The target was a thioredoxin-family protein from Flavobacteriia, and its sequence may be only one domain of the full protein. The binder was a 93-residue minibinder, improved by trying substitutions one round after another, always on the current lead. Every structure and every comparison here was computed, not measured. Whether any of these designs really binds is unknown.

Target sequence: MSKFGELIDAQVPVLIDFFTEWHEQSISMNETIRHVAAALGDKARVIKIDVDKNKELAEALRIKGLPTFMIYKNGQMVWRQSGEFDANTLITIIQEQA

Starting design: NKFMTKEQRELIEKIIQEVINVLVKIVPYDDDVLVYNGGKPKKLKKKEGKGKGKDKEFVKEIIKLLKKAEKDPENMEEILQKIRRIIRDFLSQ

Backbone model:
């Protein structure tokens, strides 16, 4: 039973990067996400989800643009935005949720 | 002709958000997911199970009903309440 609810059930903020392997702008976020995860360490959970391989989830979340980022806290979505972001911006937004 | 107050519109939007929030939590993820805990990436493998197809079909049907509700403002609240009952009954099995 591998459900999305299990991924977002954490005691720290959860950042989710919705991407696809063939979309250039979403691929360009790989290094940014690595930087964010390294900078935040145990203070956040960072997840990458391929929308082509998780179509029901992407549709349920109404993902329309890529990349799409979401932040969950205490099982609730507290922020979502489509488009590219630099690492410092994402880190700042996540820390504001903590 | 139905009159919808500001309070009624806010209630309907709250019900929509509650339905989406419940629905997304039960959606299975279909492939390995990359998770960073403590800055170290770990691939979470999906668990194999015979019931995964049933959950996917249930989610697809609920999404279809939500889209129907969005296109039918006159009956939207009724359809959304029906969806909440259907999800509750599914989760209690």
């Amino acid at each position: 039973m591998s459900k999305f609810g299990e991924l977002i059930d954490a005691q720290v903020p959860v950042l989710i990067d919705f991407f696809t392997e063939w979309h250039e702008q979403s691929i360009s976020m790989n290094e940014t996400i690595r930087h964010v995860a390294a900078a935040l360490g145990d203070k956040a959970r960072v997840i990458k989800i391929d929308v082509d391989k998780n179509k029901e989830l992407a549709e349920a979340l109404r993902i329309k643009g890529l990349p799409t980022f979401m932040i969950y806290k205490n099982g609730q979505m507290v922020w979502r935005q489509s488009g590219e972001f630099d690492a410092n911006t994402l880190i700042t937004i996540i820390q504001e949720q903590a | 002709n139905k009159f919808m107050t500001k309070e009624q519109r806010e209630l309907i939007e709250k019900i929509i958000q509650e339905v989406i929030n419940v629905l997304v939590k039960i959606v299975p993820y279909d492939d390995d997911v990359l998770v960073y805990n403590g800055g170290k990436p770990k691939k979470l493998k999906k668990k194999e199970g015979k019931g995964k197809g049933k959950d996917k079909e249930f989610v697809k049907e609920i999404i279809k009903l939500l889209k129907k509700a969005e296109k039918d403002p006159e009956n939207m609240e009724e359809i959304l309440q029906k969806i909440r009952r259907i999800i509750r009954d599914f989760l209690s099995q």

In its modelled pose, the starting design met the target through two helices, a strand and the loops between them. On helix 1, I20, L23 and V24 lay against the target's F4, A60, L61 and R62. In the loop that follows, V27 and Y29 made backbone hydrogen bonds to F4 and S2, and their side chains reached E56, L57, K3 and L7. Strand 1 paired its backbone with the target's V46 and K48 through Y36 and L34. Helix 2 added charged contacts: K60 with E56, K67 with E59, and E70 with R62. This design was the first current lead.

## Round 1: K67R/E70Q

K67R/E70Q changed two helix 2 residues and matched the current lead in silico, so the lead stayed as it was. Before, K67 formed a salt bridge with the target's E59, and E70 formed one with R62. In the model, R67 kept its positive charge but only grazed E59, while the neutral Q70 had little contact with R62. Both salt bridges were gone at no predicted cost, perhaps because charged pairs like these add little when water can compete for them.

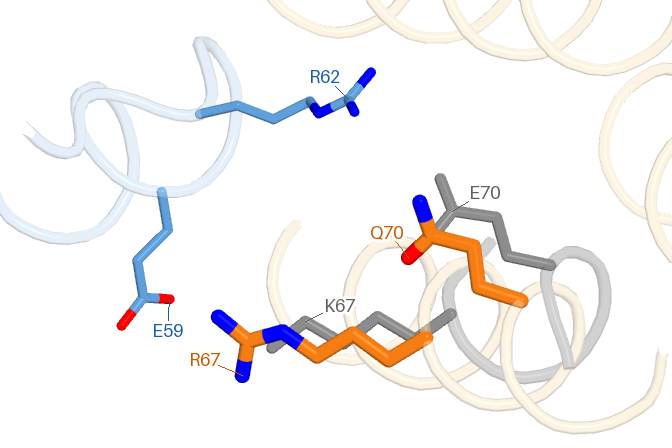
Close-up of K67R/E70Q near target residues E59 and R62, with the old side chains in gray, the new ones in orange and the target's residues in blue. In every panel, a dashed line is a polar contact in that particular model; only those that persist from model to model count as bonds in the text.

## Round 2: K46P

K46P, in the long lysine-rich loop before helix 2, outperformed the current lead in silico and became the new lead. The direct contacts do not explain the gain. Lysine had only slight contact with the target's S2, and so did proline. Elsewhere, the side chain of K25 on helix 1 picked up a hydrogen bond to the backbone of the target's G75. Proline restricts the backbone, so a less flexible loop may have helped, but that is only an inference.

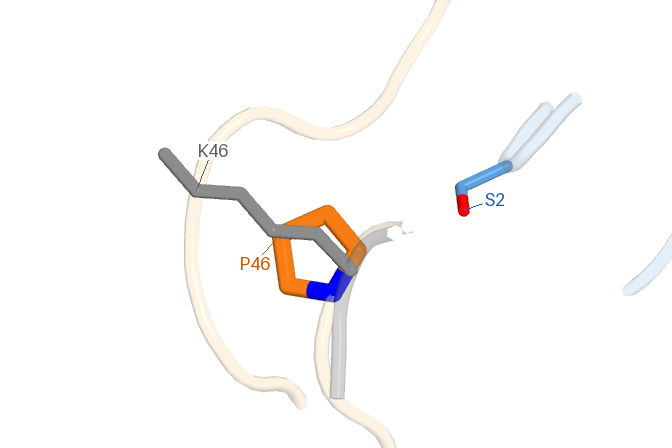
Close-up of K46P beside target residue S2.

## Round 3: D31T

D31T replaced an acidic loop residue with a small, neutral one, and the result was level with the current lead in silico. It was not carried forward. D31 lay against the target's K53 and formed a salt bridge with it. T31 still touched K53 but could not keep the charged pairing, and Y36 gained a contact with the target's R34. The salt bridge to K53 therefore seemed to contribute little to the predicted binding.

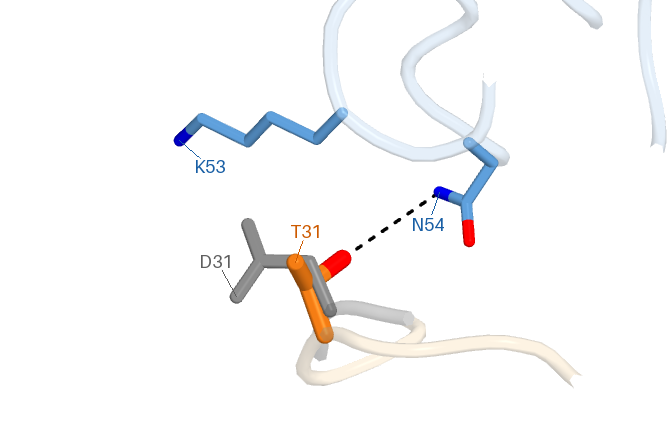
Close-up of D31T with target residues K53 and N54.

## Round 4: V24Q/L34F

V24Q/L34F altered the middle of helix 1 and the start of the pairing in strand 1. The pair far outperformed the current lead in silico and replaced it.

V24 had rested on the target's F4, A60 and L61. Q24 kept F4, moved onto I8 and Y72, and made a side-chain hydrogen bond to Y72. It also took up a backbone hydrogen bond with G5 that K25 had made before, while K25 lost its bond to G75. At position 34, phenylalanine kept the backbone pairing with the target's K48, but the side-chain packing on K48 was no longer seen. On the same helix, I16 now met R62 and I20 met L61.

Glutamine can both pack and hydrogen-bond, which plausibly suits a spot beside a tyrosine. Still, the two substitutions came together, so the gain cannot be assigned to either one.

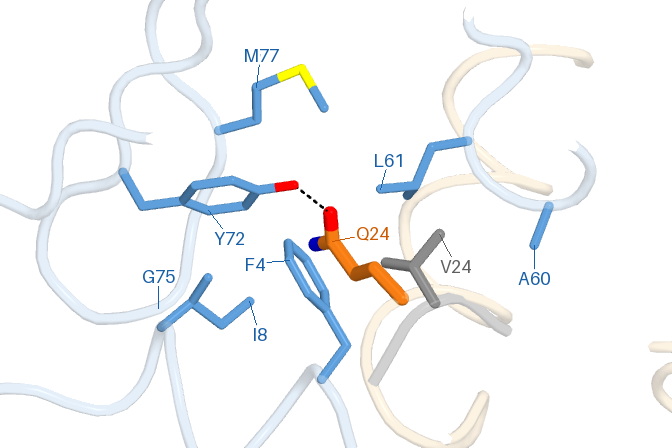
Close-up of V24Q among target residues F4, I8, A60, L61, Y72, G75 and M77.

## Round 5: G39S

G39S, in the loop after strand 1, tied with the current lead in silico and was left behind. G39 had no steady contact with the target. S39 did gain one, resting against the target's R34, yet the prediction did not move. A small side chain against a long, flexible arginine probably offers little to hold on to.

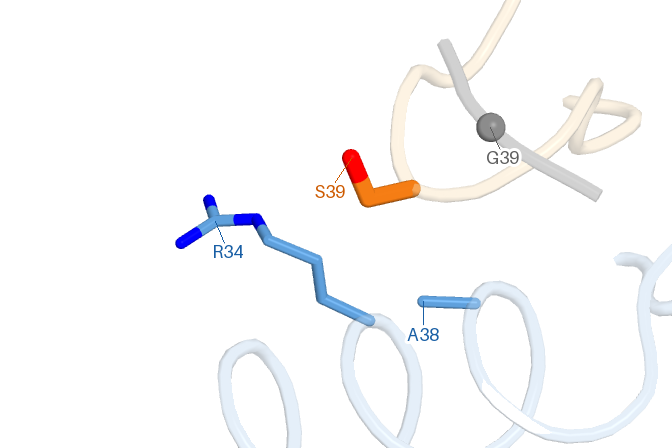
Close-up of G39S near target residues R34 and A38.

## Round 6: V35L

With V35L, a strand 1 valine became a slightly larger leucine, and the design performed on a par with the current lead in silico. The lead did not change. V35 had only brushed the target's R45, V46 and I47, while L35 settled more firmly against R45. The extra bulk brought a contact but no predicted benefit, which suggests that this position lies at the margin of the interface.

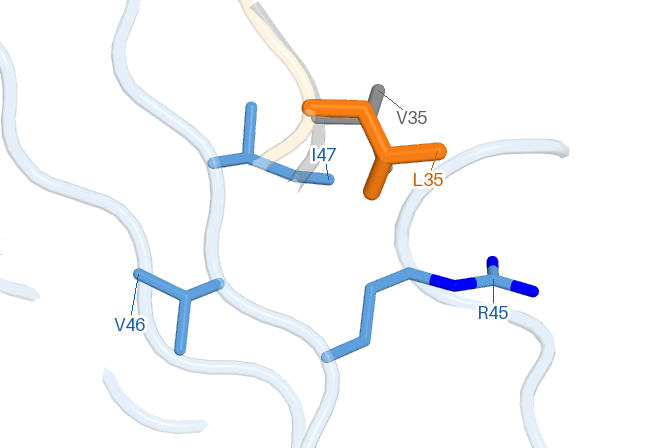
Close-up of V35L with target residues R45, V46 and I47.

## Round 7: K25W/K47Y

K25W/K47Y placed an aromatic residue on helix 1 and another in the loop before helix 2. Together they equalled the current lead in silico, and neither was kept. K25 had scarcely met the target's K3 and G5, whereas W25 covered G5, I8, D9 and G75. K47 had offered only a backbone hydrogen bond to S2. Y47 kept that bond and added contacts with M1 and S2, along with side-chain hydrogen bonds to E6 and to the backbone of M1.

Against these gains, V33 lost its contact with the target's I47, and E70 lost its packing on R62. Those losses may have offset the new contacts, though the model cannot show this directly.

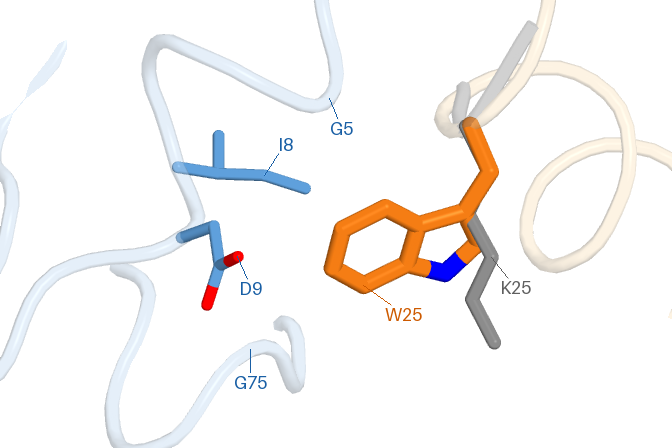
Close-up of K25W among target residues G5, I8, D9 and G75.

## Round 8: I20Q

I20Q swapped a greasy helix 1 residue for a polar one and underperformed the current lead in silico, so it was dropped. I20 had packed on the target's L61 and R62. Q20 stayed on R62 and made a side-chain hydrogen bond to the backbone of L61, but its packing on L61 was lost, as was E70's on R62. A likely reason is that a polar amide is a poorer partner than an aliphatic chain for the leucine, and the new hydrogen bond did not make up for it.

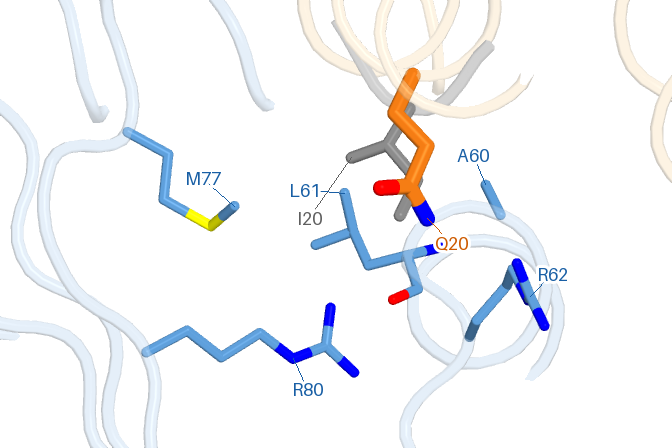
Close-up of I20Q with target residues A60, L61, R62, M77 and R80.

## Round 9: L23Y

L23Y put a large aromatic residue on helix 1 where leucine had been, and it far underperformed the current lead in silico. The lead held. L23 packed on the target's A60. Y23 did so too, and even gained a side-chain hydrogen bond to the backbone of A60.

The damage appeared around it. Q24 lost its backbone hydrogen bond with the target's G5, and V27 and V59 both lost their contacts with E56. New contacts from E13 to R62, and from Q17 to M77 and R80, did not compensate. Tyrosine is bulkier than leucine, so it may have disturbed the fit of its neighbours.

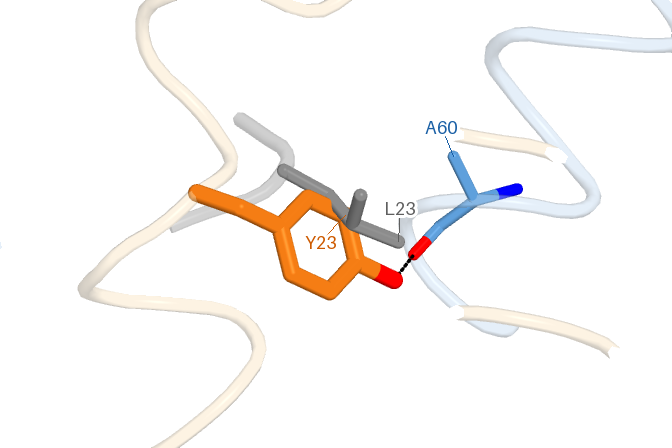
Close-up of L23Y beside target residue A60.

## Round 10: L23D

L23D tested the same helix 1 position with a short, negatively charged side chain, and again the design fell far behind the current lead in silico. It was not adopted. L23's packing on the target's A60 vanished, leaving D23 with no steady contact. I16 also lost R62, I20 lost L61, and Q24 lost F4, although Q24 now touched L61 and K25 regained its contacts with G5. A charged group has little to gain beside a nonpolar alanine, which probably accounts for part of the drop.

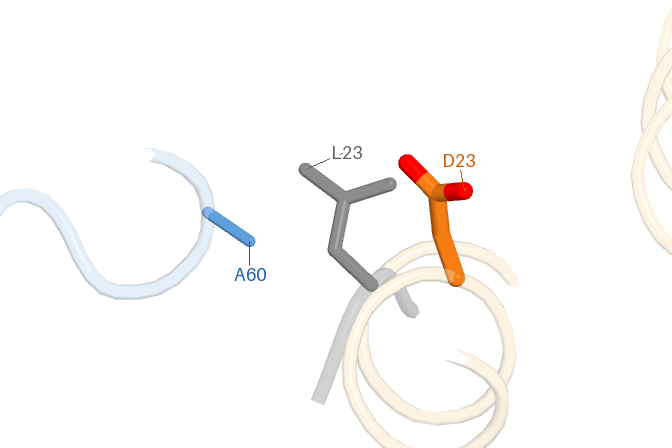
Close-up of L23D beside target residue A60.

## Round 11: Y29F/G38E

Y29F/G38E removed a hydroxyl from the loop after helix 1 and added an acidic residue after strand 1. In silico the design ran even with the current lead, which remained in place. Y29 had packed on the target's S2, K3 and L7 while pairing its backbone with S2. F29 kept all of that and also reached M1. G38 had skimmed A37, A38 and G41, and E38 made no steady contact. At position 29 the aromatic ring seems to do the work, with the hydroxyl being dispensable.

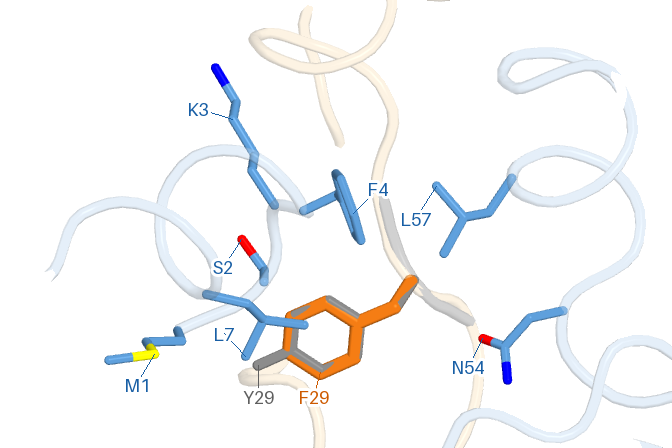
Close-up of Y29F among target residues M1, S2, K3, F4, L7, N54 and L57.

## Round 12: V35E

V35E introduced an acid in strand 1, where leucine had been tried earlier, and it too was no better or worse than the current lead in silico. The valine stayed. Where V35 had only light contact, E35 packed on the target's R45 and I47 and formed a salt bridge with R45. Meanwhile V33 lost its contact with L7, D31 lost its contact with K53, and D32 came close to the target's D50, a pairing of like charges. The favourable and unfavourable changes may simply have cancelled.

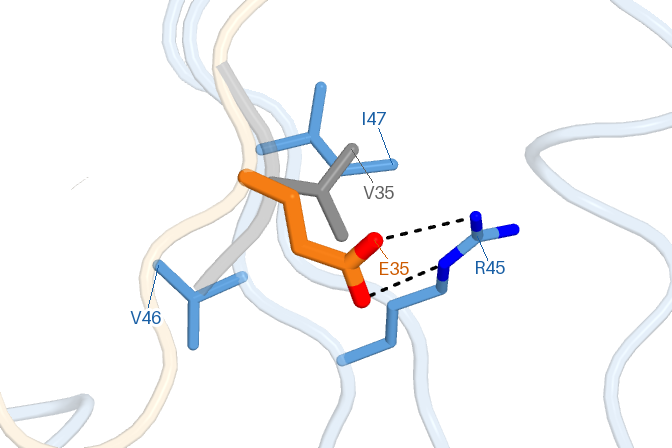
Close-up of V35E with target residues R45, V46 and I47.

## Round 13: Y29N

Y29N replaced the loop's aromatic residue with a small polar one and far underperformed the current lead in silico. It went no further. Y29's packing on the target's S2, K3 and L7 shrank to faint touches, and its backbone hydrogen bond with S2 disappeared. Nearby, V27 lost A60, V59 lost E56, and K47 lost its own backbone bond to S2. Asparagine has no ring to cover this surface, which fits with phenylalanine having been tolerated here.

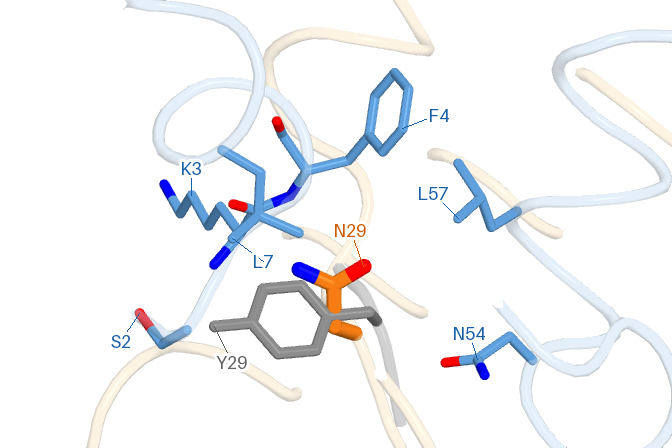
Close-up of Y29N among target residues S2, K3, F4, L7, N54 and L57.

## Round 14: Y36I

Y36I exchanged an aromatic residue in strand 1 for a branched aliphatic one and drew level with the current lead in silico. The lead was unchanged. Y36 had packed on the target's I33, A37, V46 and K48 and paired its backbone with V46. I36 gave up only I33 and kept the rest, including the backbone pairing. A hydrophobic side chain without a ring thus appeared to be enough on this mostly nonpolar surface.

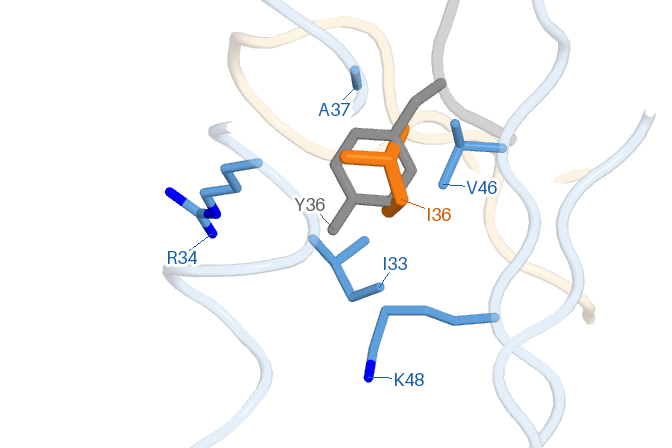
Close-up of Y36I with target residues I33, R34, A37, V46 and K48.

## Round 15: Q24E/E70Q

Q24E/E70Q gave helix 1 a negative charge and took one away from helix 2. In silico it far underperformed the current lead and was rejected. Q24 had packed on the target's F4, I8 and Y72. E24 kept Y72, its hydrogen bond and the backbone bond with G5, but exchanged F4 and I8 for L61. E70 had formed salt bridges with R62 and K64, while Q70 barely met R62. I16, I20 and V27 also lost contacts with R62, L61 and E56.

A charge at position 24, close to nonpolar residues, is a plausible cause. E70Q had been harmless alongside K67R in the first lead, but this round does not separate the two substitutions.

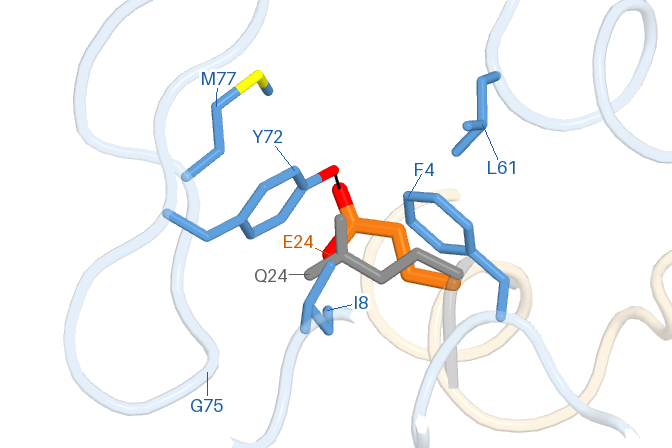
Close-up of Q24E among target residues F4, I8, L61, Y72, G75 and M77.

## Round 16: D30N

D30N neutralised an acidic loop residue and left the design equal to the current lead in silico, so nothing was carried over. D30 made a backbone hydrogen bond to the target's N54 while its side chain sat near E56, another acid. N30 kept the backbone bond and removed the clash of like charges. That relief brought no predicted gain, perhaps because the repulsion had been weak.

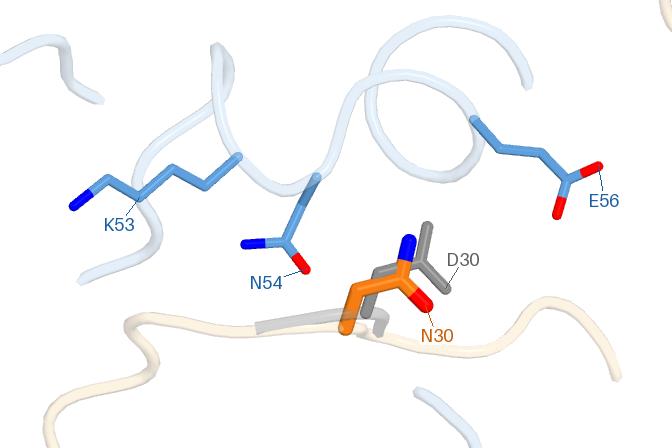
Close-up of D30N with target residues K53, N54 and E56.

## Round 17: Y36F

Y36F stripped the hydroxyl from the strand 1 tyrosine and was indistinguishable from the current lead in silico. The tyrosine stayed. F36 kept every contact of Y36 with the target's I33, A37, V46 and K48, held the backbone pairing with V46, and added R34. With isoleucine also tolerated here, the hydroxyl looks unnecessary and the hydrophobic character sufficient.

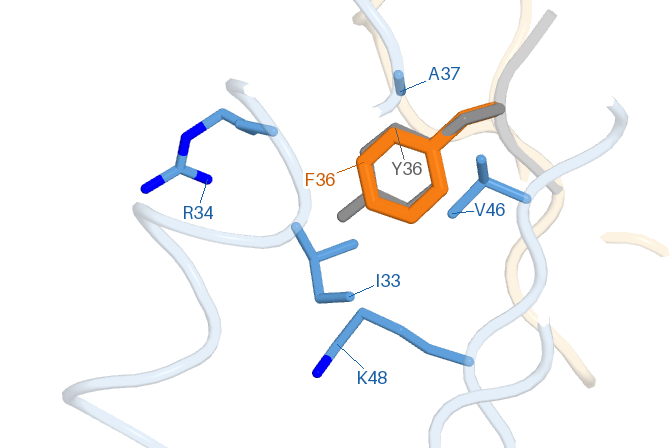
Close-up of Y36F with target residues I33, R34, A37, V46 and K48.

## Round 18: V27Y

V27Y put a large aromatic residue into the loop after helix 1 and far underperformed the current lead in silico. It was discarded. V27 had packed on the target's E56, L57 and A60 and paired its backbone with F4. Y27 kept the backbone bond but traded A60 for N54. I16 lost R62, V33 lost I47, and V59 lost E56. The spot is probably too tight for a ring, since the contacts around it loosened as well.

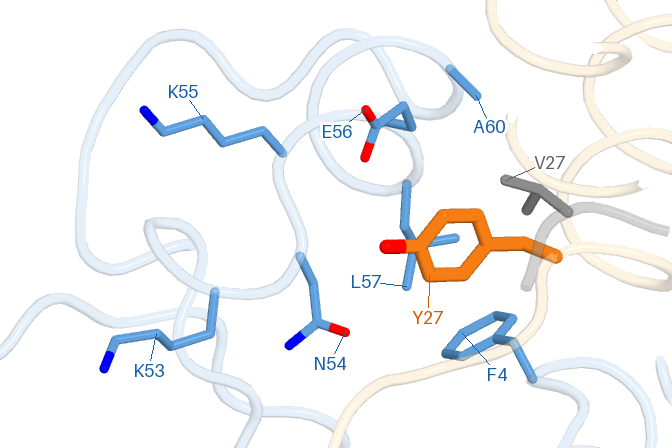
Close-up of V27Y among target residues F4, K53, N54, K55, E56, L57 and A60.

## Round 19: F34W/L66F

F34W/L66F enlarged a strand 1 residue and a helix 2 residue, and the outcome was a draw with the current lead in silico. The lead kept its place. W34 held the same backbone pairing with the target's K48 that F34 had made. L66 had hardly met R62, and F66 now packed on it. The added contact made no predicted difference, possibly because it lies at the edge of the interface.

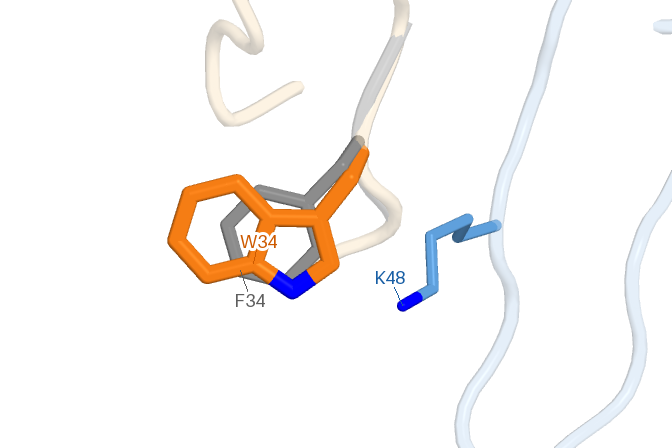
Close-up of F34W beside target residue K48.

## The final design

The best design overall was the one from round 4, carrying V24Q, L34F and K46P. It far outperformed the starting design in silico, and its predicted interface was a confident one.

Final design: NKFMTKEQRELIEKIIQEVINVLQKIVPYDDDVFVYNGGKPKKLKPKEGKGKGKDKEFVKEIIKLLKKAEKDPENMEEILQKIRRIIRDFLSQ

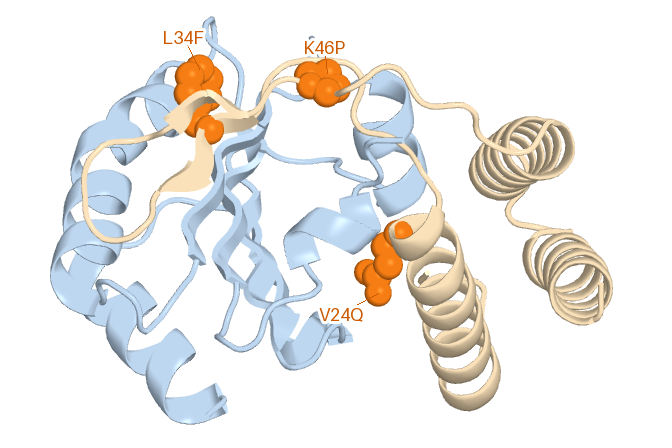
The whole final complex, with the target in pale blue, the binder in pale orange and the side chains that differ from the start as orange spheres.

## What this target wants from a binder

The predictions favor a compact nonpolar core against the target's A60, L61 and L57. Position 23 wants leucine: both a bulky tyrosine and a charged aspartate were predicted to be far worse. Position 20 favors an aliphatic residue over glutamine, and position 27 favors valine over tyrosine.

Near the target's S2, K3 and L7, position 29 needs an aromatic ring. Phenylalanine served as well as tyrosine, though it was tried with G38E, while asparagine did badly. Position 36, against A37 and V46, accepted tyrosine, phenylalanine or isoleucine, so a hydrophobic side chain seems to be enough.

Glutamine at position 24, near F4, I8 and Y72, looks promising, and glutamate looks risky. Both were tested only alongside other substitutions, so this lesson stays tentative. So does the value of phenylalanine at position 34. Proline at position 46 was predicted to help on its own, for reasons the contacts do not show.

Positions 30, 31 and 35 tolerated every substitution tried, whether or not charged contacts were won or lost. The predictions therefore favor protecting the nonpolar core and the backbone pairing with S2, F4, G5, V46 and K48 before adding contacts at the rim. What to avoid is charge or excess bulk at position 23, a large ring at position 27, and the loss of the ring at position 29.